# Side-chain edits in a minibinder against an arginine repressor

The target was the arginine repressor of a Deltaproteobacteria bacterium. Its site was a largely hydrophobic patch of β-strands bordered by polar loops.

Target sequence: MKSRRRNLILKLVRDHQISNQEQLQELLGAQGFDVNQGTLSRDLRGLGVVKRPTADGGARYVRAQPLADHELALANLRALLREVIASQNLLVIKTRVGGAQPVALALDQLLPHGLVGTIAGDDTVLGIVAETTEPQETIEAIWSLVDEGLVNA

Starting binder, 74 residues: SPRRRRSRRMSEAEIERIKRALEAKGYDDLGERFADALRRGDVDEFARLAREMGSEAANIVVTTVAEIVAEQQQ

The two are predicted to dock like this:
Amino acid sequence: MKSRRRNLILKLVRDHQISNQEQLQELLGAQGFDVNQGTLSRDLRGLGVVKRPTADGGARYVRAQPLADHELALANLRALLREVIASQNLLVIKTRVGGAQPVALALDQLLPHGLVGTIAGDDTVLGIVAETTEPQETIEAIWSLVDEGLVNA
Amino acid sequence: SPRRRRSRRMSEAEIERIKRALEAKGYDDLGERFADALRRGDVDEFARLAREMGSEAANIVVTTVAEIVAEQQQ
Repeated sequence: MKSRRRNLILKLVRDHQISNQEQLQELLGAQGFDVNQGTLSRDLRGLGVVKRPTADGGARYVRAQPLADHELALANLRALLREVIASQNLLVIKTRVGGAQPVALALDQLLPHGLVGTIAGDDTVLGIVAETTEPQETIEAIWSLVDEGLVNA
Repeated sequence: SPRRRRSRRMSEAEIERIKRALEAKGYDDLGERFADALRRGDVDEFARLAREMGSEAANIVVTTVAEIVAEQQQ
């Protein structure tokens, strides 16, 4: 069923670092979906799944955000982010009062390198950095997104 | 891995402080899991717990961690 296949594709790209169609075909095959590359290519296009370059020179399939949502995420980050401090693999991200939820959402949409999760309070977001990433790299990625928002204004 | 790379870990006292803050509001299971994840540096467990947390538990964790980090910064 096309609907079941498409829902599984979205789950797989969300939950795994998938760099090419061959990897995705293998994961689908393990779940009982034998999909040729032509059908898979059409599925990815119809779902808005694109390859995103990663900071390490690789790539990952992600669901593309609408352009307006991307610009809003950058604007929120620029307006509300105040500080980013590392402790272990945790980032303490200070925001304006009431800004934690929009900042956490923006970070989840923009996917700065190494950031694997967030916990939002009221004026503070706790970011979770991948074990393989130095927290300072993620801090720099977050500030690069703030600078991108300024340029695209 | 170079033996000279170091990351600062929270002390056992700091980890217990987070655990106790959660326990005080009835989040004993969550507190234990979060403390264990901190001790091991288990990033995947952190991400899972982040998705499970309700707003009250999230505020406790975020506030307590922010206080600890502020004390480290002076």

At the start, binder helices 2 to 4 covered target Ile85, Leu90, Val92, Ile119, Leu126 and Ile128. All structures and binding effects were computed, not measured, and may be mistaken. Each mutant was made from and compared with the baseline, the best design up to that point. Edits were carried forward only where stated.

## Arg9Pro + Val43Ala

Binder Arg9 lay against target Gln88, and Val43 against target Asn89 and Ile128 through Glu131. Predicted binding improved, and this mutant became the baseline. Pro9 kept the Gln88 contact, while Ala43 touched target Ala130 and made a backbone hydrogen bond to Glu131. Proline may have stiffened its loop, but neither edit was tested alone here.

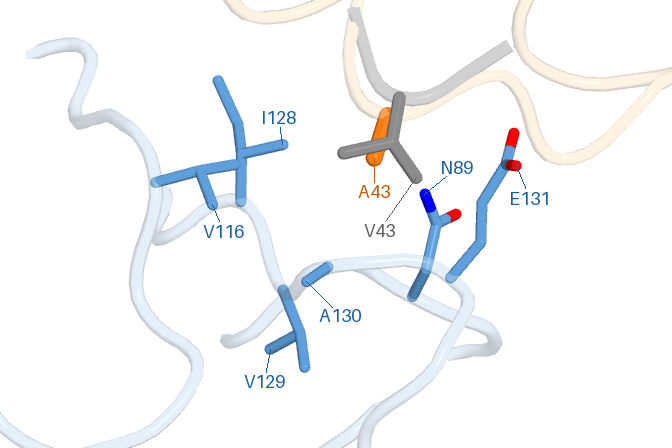
Val43Ala near target Asn89, Ala130 and Glu131, with the old side chain gray, the new one orange and target residues blue. The close-ups each come from a single predicted structure, whose polar contacts are dashed; a bond that most other predictions lack is treated as absent in the text.

## Arg3Gly

In the binder's N-terminal loop, Arg3 contacted target Gln136 and Trp143 and formed a salt bridge with Asp147. Predicted binding was essentially unchanged. Gly3 held no steady contact, though a new hydrogen bond from binder Gln72 to target Ser87 may have compensated.

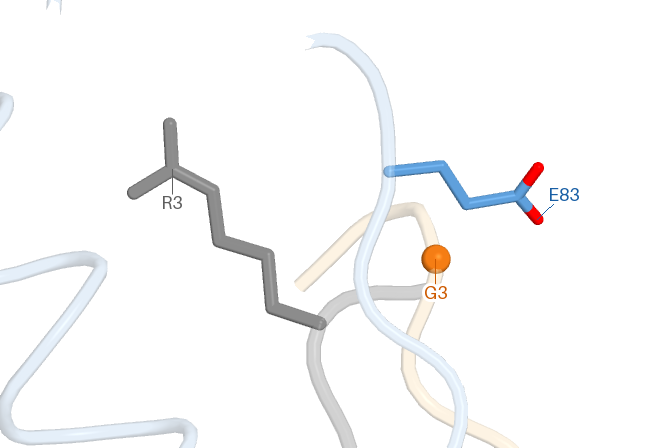
Arg3Gly near target Glu83, with the old binder overlaid on the new pose.

## Met10Val + Val62Glu

The binder's Met10 backbone hydrogen-bonded to target Gln88, and Val62 in helix 4 rested on target Ile119, Gly121, Thr124 and Leu126. By the model, this mutant was far less likely to bind. It could not be placed reliably, plausibly because glutamate brought an unpaired charge into a hydrophobic patch.

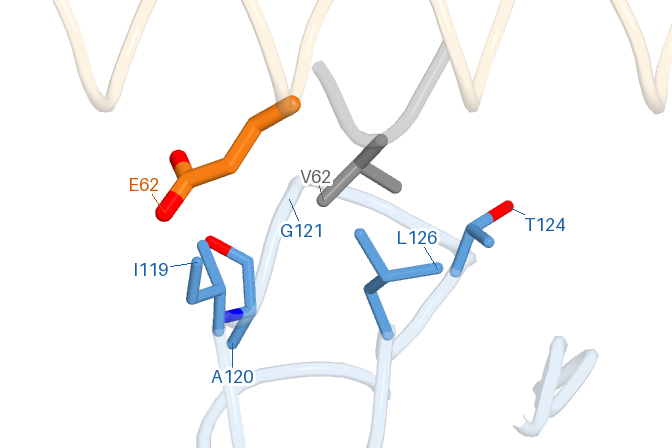
Val62Glu with target Ile119, Thr124 and Leu126.

## Gly41Tyr + Ala50Leu

Binder Gly41, in a loop, grazed target Asn89 and Glu131; Ala50 in helix 3 met target Ile119. Predicted affinity decreased sharply. Tyr41 reached target Gln88 and Leu50 added Gly117 and Ile128, but binder Val62 lost target Leu126. The extra bulk may have disturbed the seating of the helices.

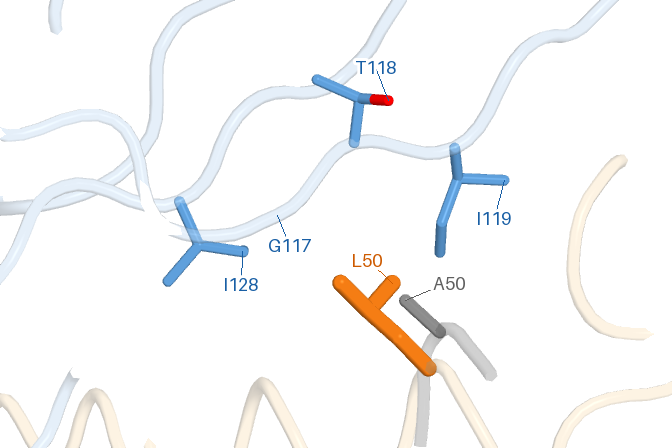
Ala50Leu with target Gly117, Ile119 and Ile128.

## Arg6Tyr + Ala43Gly

Binder Arg6 formed a salt bridge with target Glu134, and Ala43 contacted target Ala130 and Glu131. Predicted binding was much weaker. Tyr6 only brushed target Ile85 and Ala86, Gly43 lost Ala130, and backbone hydrogen bonds to Gln88 disappeared. Either edit could have loosened the interface.

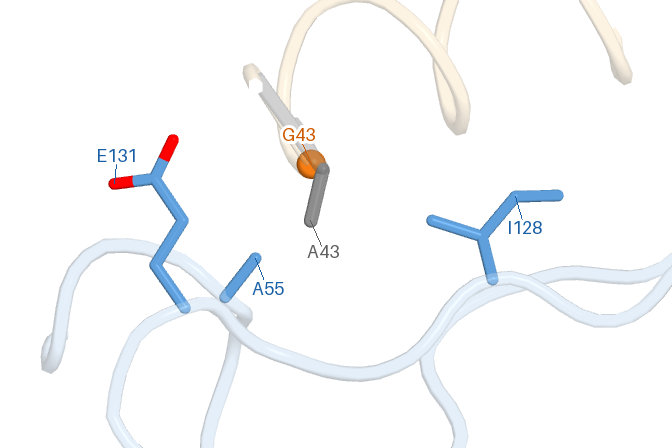
Ala43Gly near target Ile128 and Glu131, with the old binder overlaid on the new pose.

## Arg5Asp + Gly41His

Binder Arg5 paired with target Glu83, touched Ile85 and hydrogen-bonded backbone to backbone with Ala86; Gly41 made little contact. Predicted affinity stayed about level. Asp5 disengaged, as might be expected near another acid, while a hydrogen bond from His41 to target Gln88 possibly offset the loss.

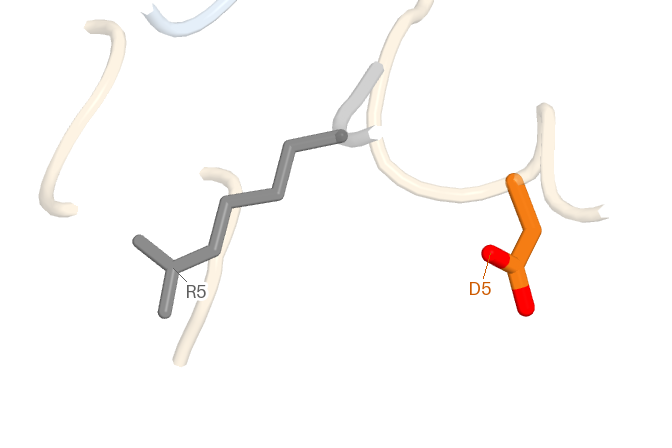
Arg5Asp, with the old binder overlaid on the new pose and no target residue close enough to draw.

## Asn59Gln

Asn59, in binder helix 4, scarcely reached target Gly121 and Asp122. This mutant was expected to be a stronger binder and became the baseline. Gln59 settled against Gly121 and hydrogen-bonded to the Asp122 backbone, its extra methylene probably supplying the reach.

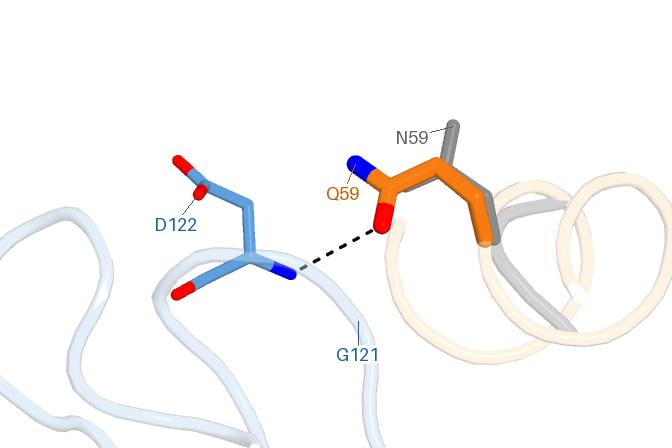
Asn59Gln with target Gly121 and Asp122.

## Leu38Phe

Leu38, in binder helix 2, made a backbone hydrogen bond to target Gln88. Predicted binding was greatly reduced. Phe38 met target Leu90 and binder Phe34 gained target Ile119, but hydrogen bonds to target Ala86, Gln88 and Asn89 vanished. The larger ring may have displaced the binder from that edge.

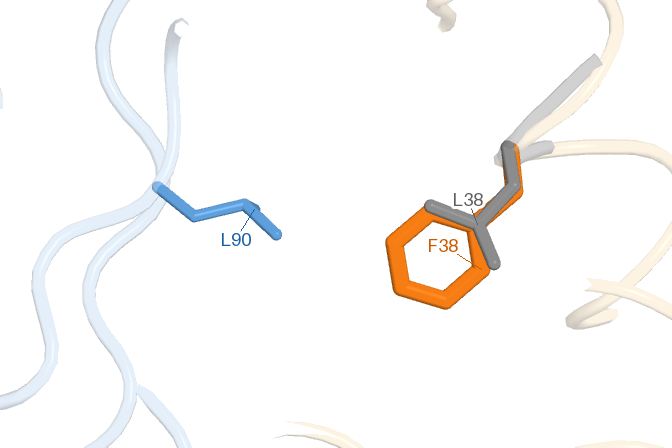
Leu38Phe near target Leu90, with the old binder overlaid on the new pose.

## Phe34Ile + Leu38Gly + Ala50Ile

Binder Phe34 skimmed target Leu90 and Ile119, Leu38 bonded to target Gln88, and Ala50 touched target Ile119. The model judged binding far less likely. No dependable complex emerged; glycine may have destabilized helix 2, or branched isoleucines may have fitted poorly.

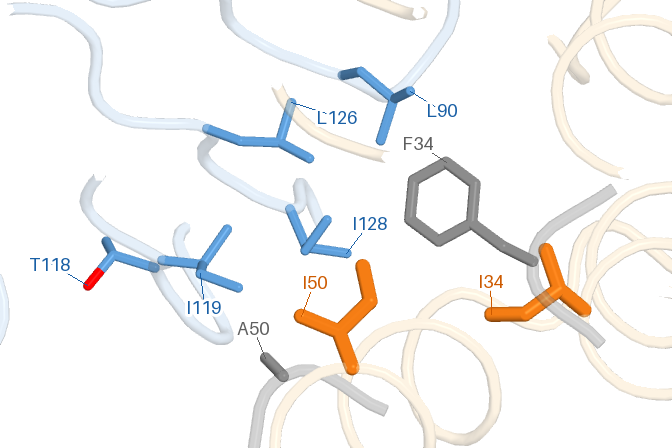
Ala50Ile and Phe34Ile with target Leu90, Ile119 and Ile128.

## Arg3Met

Binder Arg3 lay on target Trp143 and paired with Asp147. Predicted affinity decreased. Met3 found no stable partner, and binder Arg5 and Val62 lost contacts with target Ala86 and Leu126, respectively. Losing the salt bridge probably mattered, with no compensating bond like that seen with glycine.

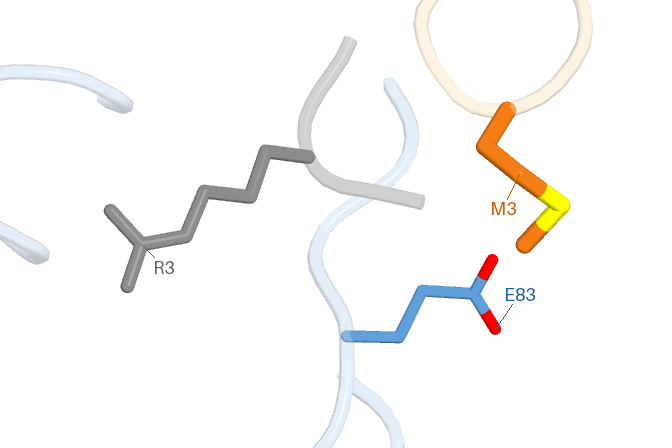
Arg3Met near target Glu83, with the old binder overlaid on the new pose.

## Arg5Gln + Arg6Gln + Arg8Gly

Binder Arg5 engaged target Glu83, Ile85 and Ala86, Arg6 touched target Ala86, and Arg8 grazed target Ser87. Predicted binding was weaker. Contacts at positions 6 and 8 persisted, but Gln5 lost the salt bridge and backbone pairing, suggesting a looser hold on the target strand.

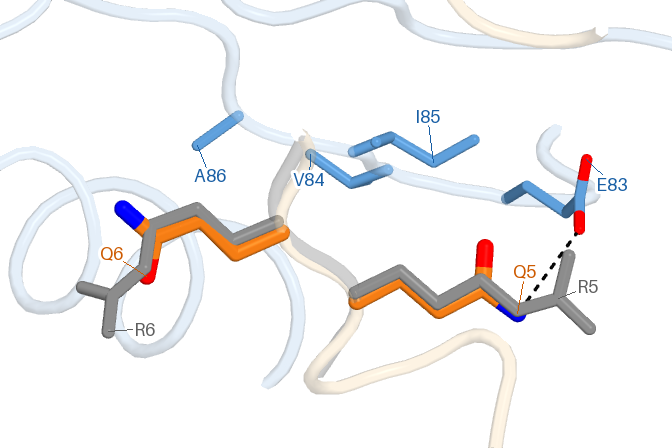
Arg5Gln and Arg6Gln with target Glu83 through Ala86.

## Arg4Tyr

Binder Arg4 formed a salt bridge with target Glu140. Predicted affinity increased, and the edit entered the baseline. Tyr4 lay across Gln136, Ile139 and Glu140 on a target helix, where a broad ring apparently offered more than the ion pair.

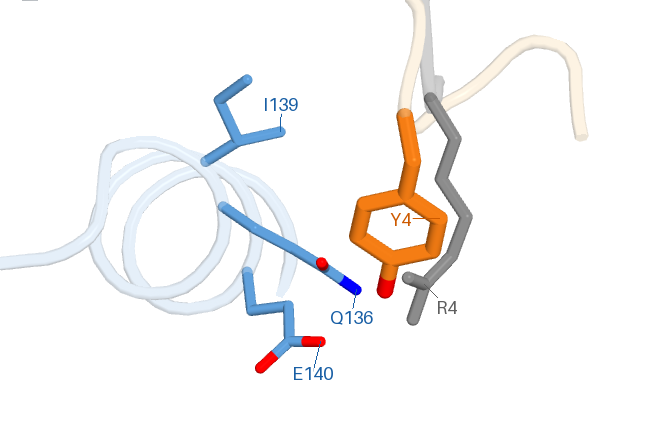
Arg4Tyr with target Gln136, Ile139 and Glu140.

## Ser7Ala + Phe46Leu + Gln73Leu

Binder Ser7 hydrogen-bonded to target Ala86 and Ser87, Phe46 covered target Asn89, Leu90 and Ile128, and Gln73 met target Ile85. Predicted binding was stronger, and all three edits joined the baseline. Ala7 retained only the backbone pairing, Leu46 kept Ile128, and Leu73 gave Ile85 a nonpolar partner. Binder Phe34, Leu38 and Ala47 gained target Ile119, Leu90 and Val116, respectively. The smaller Leu46 may have let the helices settle, although its effect was not isolated.

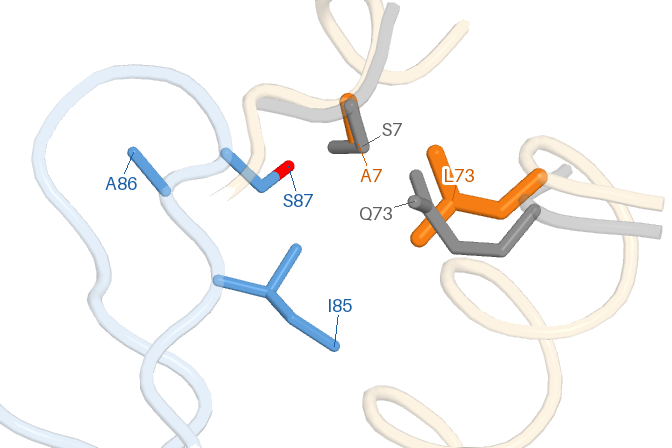
Ser7Ala and Gln73Leu with target Ile85, Ala86 and Ser87.

## Arg3His + Val62Ile + Leu73Val

Binder Arg3 held target Trp143 and Asp147, Val62 occupied the patch around target Leu126, and Leu73 touched target Ile85. The mutant was expected to be a weaker binder. His3 lost both partners, Ile62 traded Gly121 and Leu126 for target Ala120, and the shorter Val73 hardly reached Ile85. Any of these changes could have contributed.

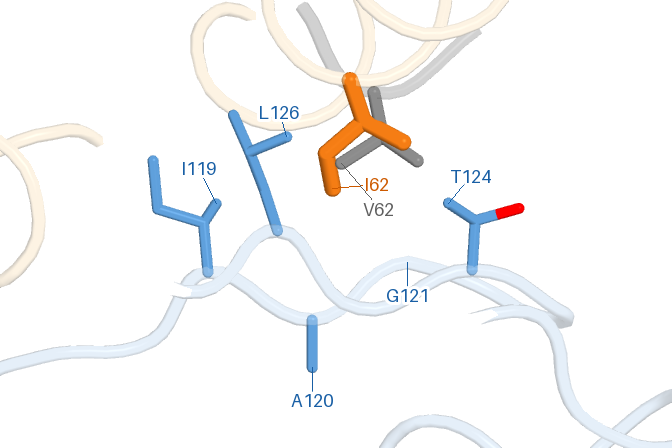
Val62Ile with target Ile119, Ala120, Thr124 and Leu126.

## Arg5Ile + Val65Pro

Binder Arg5 bonded to target Glu83, Val84 and Ala86, while Val65 rested on target Leu126. Binding became far less likely, by the model. The binder's placement was uncertain, perhaps because proline, lacking a backbone amide hydrogen, disrupted helix 4 while isoleucine removed a useful charge.

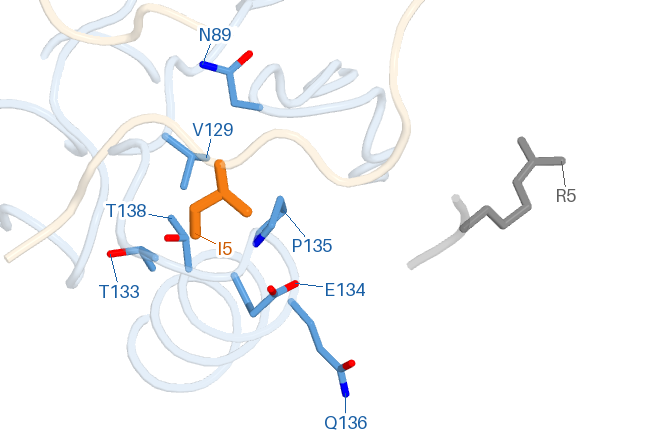
Arg5Ile near target Glu134, Pro135 and Gln136, with the mutant overlaid on the earlier pose.

## Ala43Val

Binder Ala43 touched target Ala130 and hydrogen-bonded to Glu131. Restoring valine left predicted binding about the same. Val43 contacted target Asn89, Ala130 and Glu131 without that bond, suggesting that alanine was not essential here.

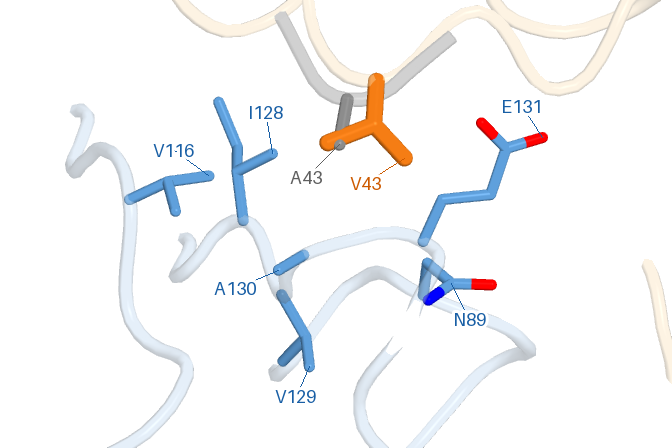
Ala43Val with target Asn89, Ala130 and Glu131.

## Glu32Gln + Ser55Arg

Neither Glu32 in binder helix 2 nor Ser55 in helix 4 steadily contacted the target. Predicted affinity hardly moved. Gln32 stayed clear and Arg55 only grazed target Gln101, consistent with peripheral positions.

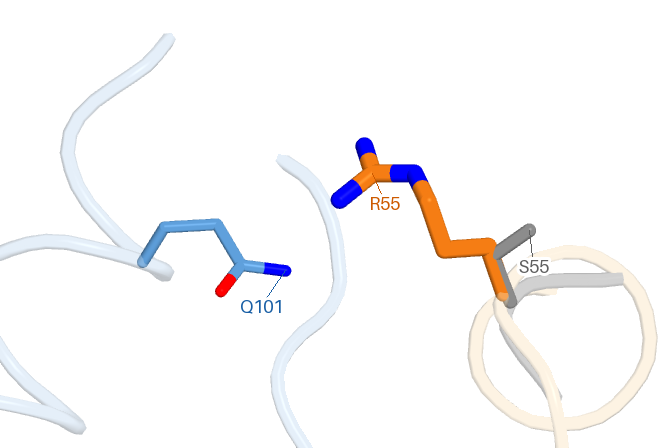
Ser55Arg with target Gln101.

## Ala47Glu + Gln59Asn

Binder Ala47 touched target Val116, and Gln59 bonded to the target Asp122 backbone. There was no clear change in predicted binding. Glu47 kept its contact, while Asn59 lost the bond. Regained contacts with target Ile85 and Asn89 may have masked that loss.

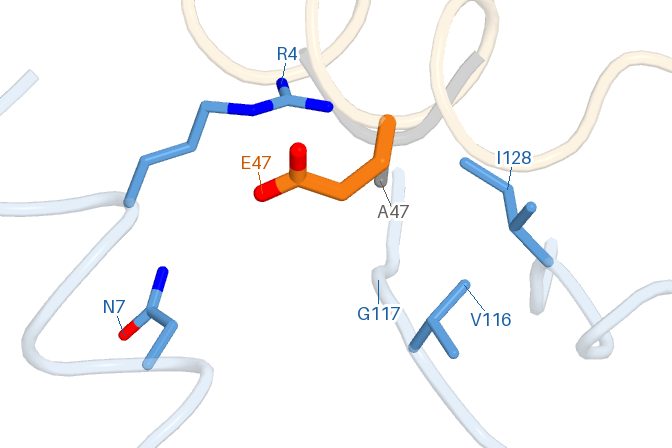
Ala47Glu with target Arg4, Asn7 and Val116.

## Ala43Ser

Binder Ala43 sat against target Ala130 with a backbone bond to Glu131. Predicted binding was effectively unchanged. Ser43 kept both and added hydrogen bonds to target Asn89 and the Val129 backbone, which perhaps merely replaced bonds to water.

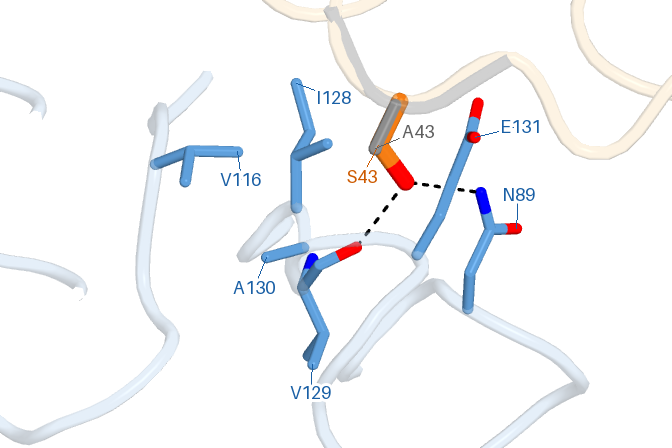
Ala43Ser with target Asn89, Val129, Ala130 and Glu131.

## The final design and the target's preferences

The best design carried Arg4Tyr + Ser7Ala + Arg9Pro + Val43Ala + Phe46Leu + Asn59Gln + Gln73Leu. Its interface was confidently modelled, and its predicted binding was far stronger than at the start.

Final sequence: SPRYRRARPMSEAEIERIKRALEAKGYDDLGERFADALRRGDADELARLAREMGSEAAQIVVTTVAEIVAEQLQ

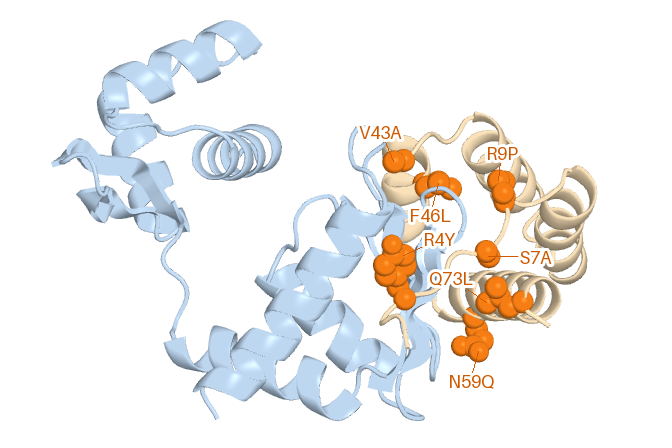
The final complex, with the target pale blue, the binder pale orange and side chains differing from the start as orange spheres.

The predictions favored a closely fitted nonpolar face over the target strands, built from binder Phe34, Leu38, Leu46, Ala50, Met53, Val62, Val65, Val69 and Leu73. They also favored an anchored N-terminal loop, with Arg3 and Arg5 opposite target Asp147 and Glu83, Tyr4 on target Gln136 and Ile139, and backbone pairing to target Val84 and Ala86. Glutamine at binder position 59 helped when introduced alone, and position 43 accepted alanine, valine or serine.

The predictions disfavored phenylalanine at binder position 38 and methionine at 3. Combined edits argued, less conclusively, against charge at 62, bulk at 50, glycine or proline within the interface helices, and removing several N-terminal arginines together. Added contacts alone did not ensure stronger predicted binding, particularly when existing ones were displaced.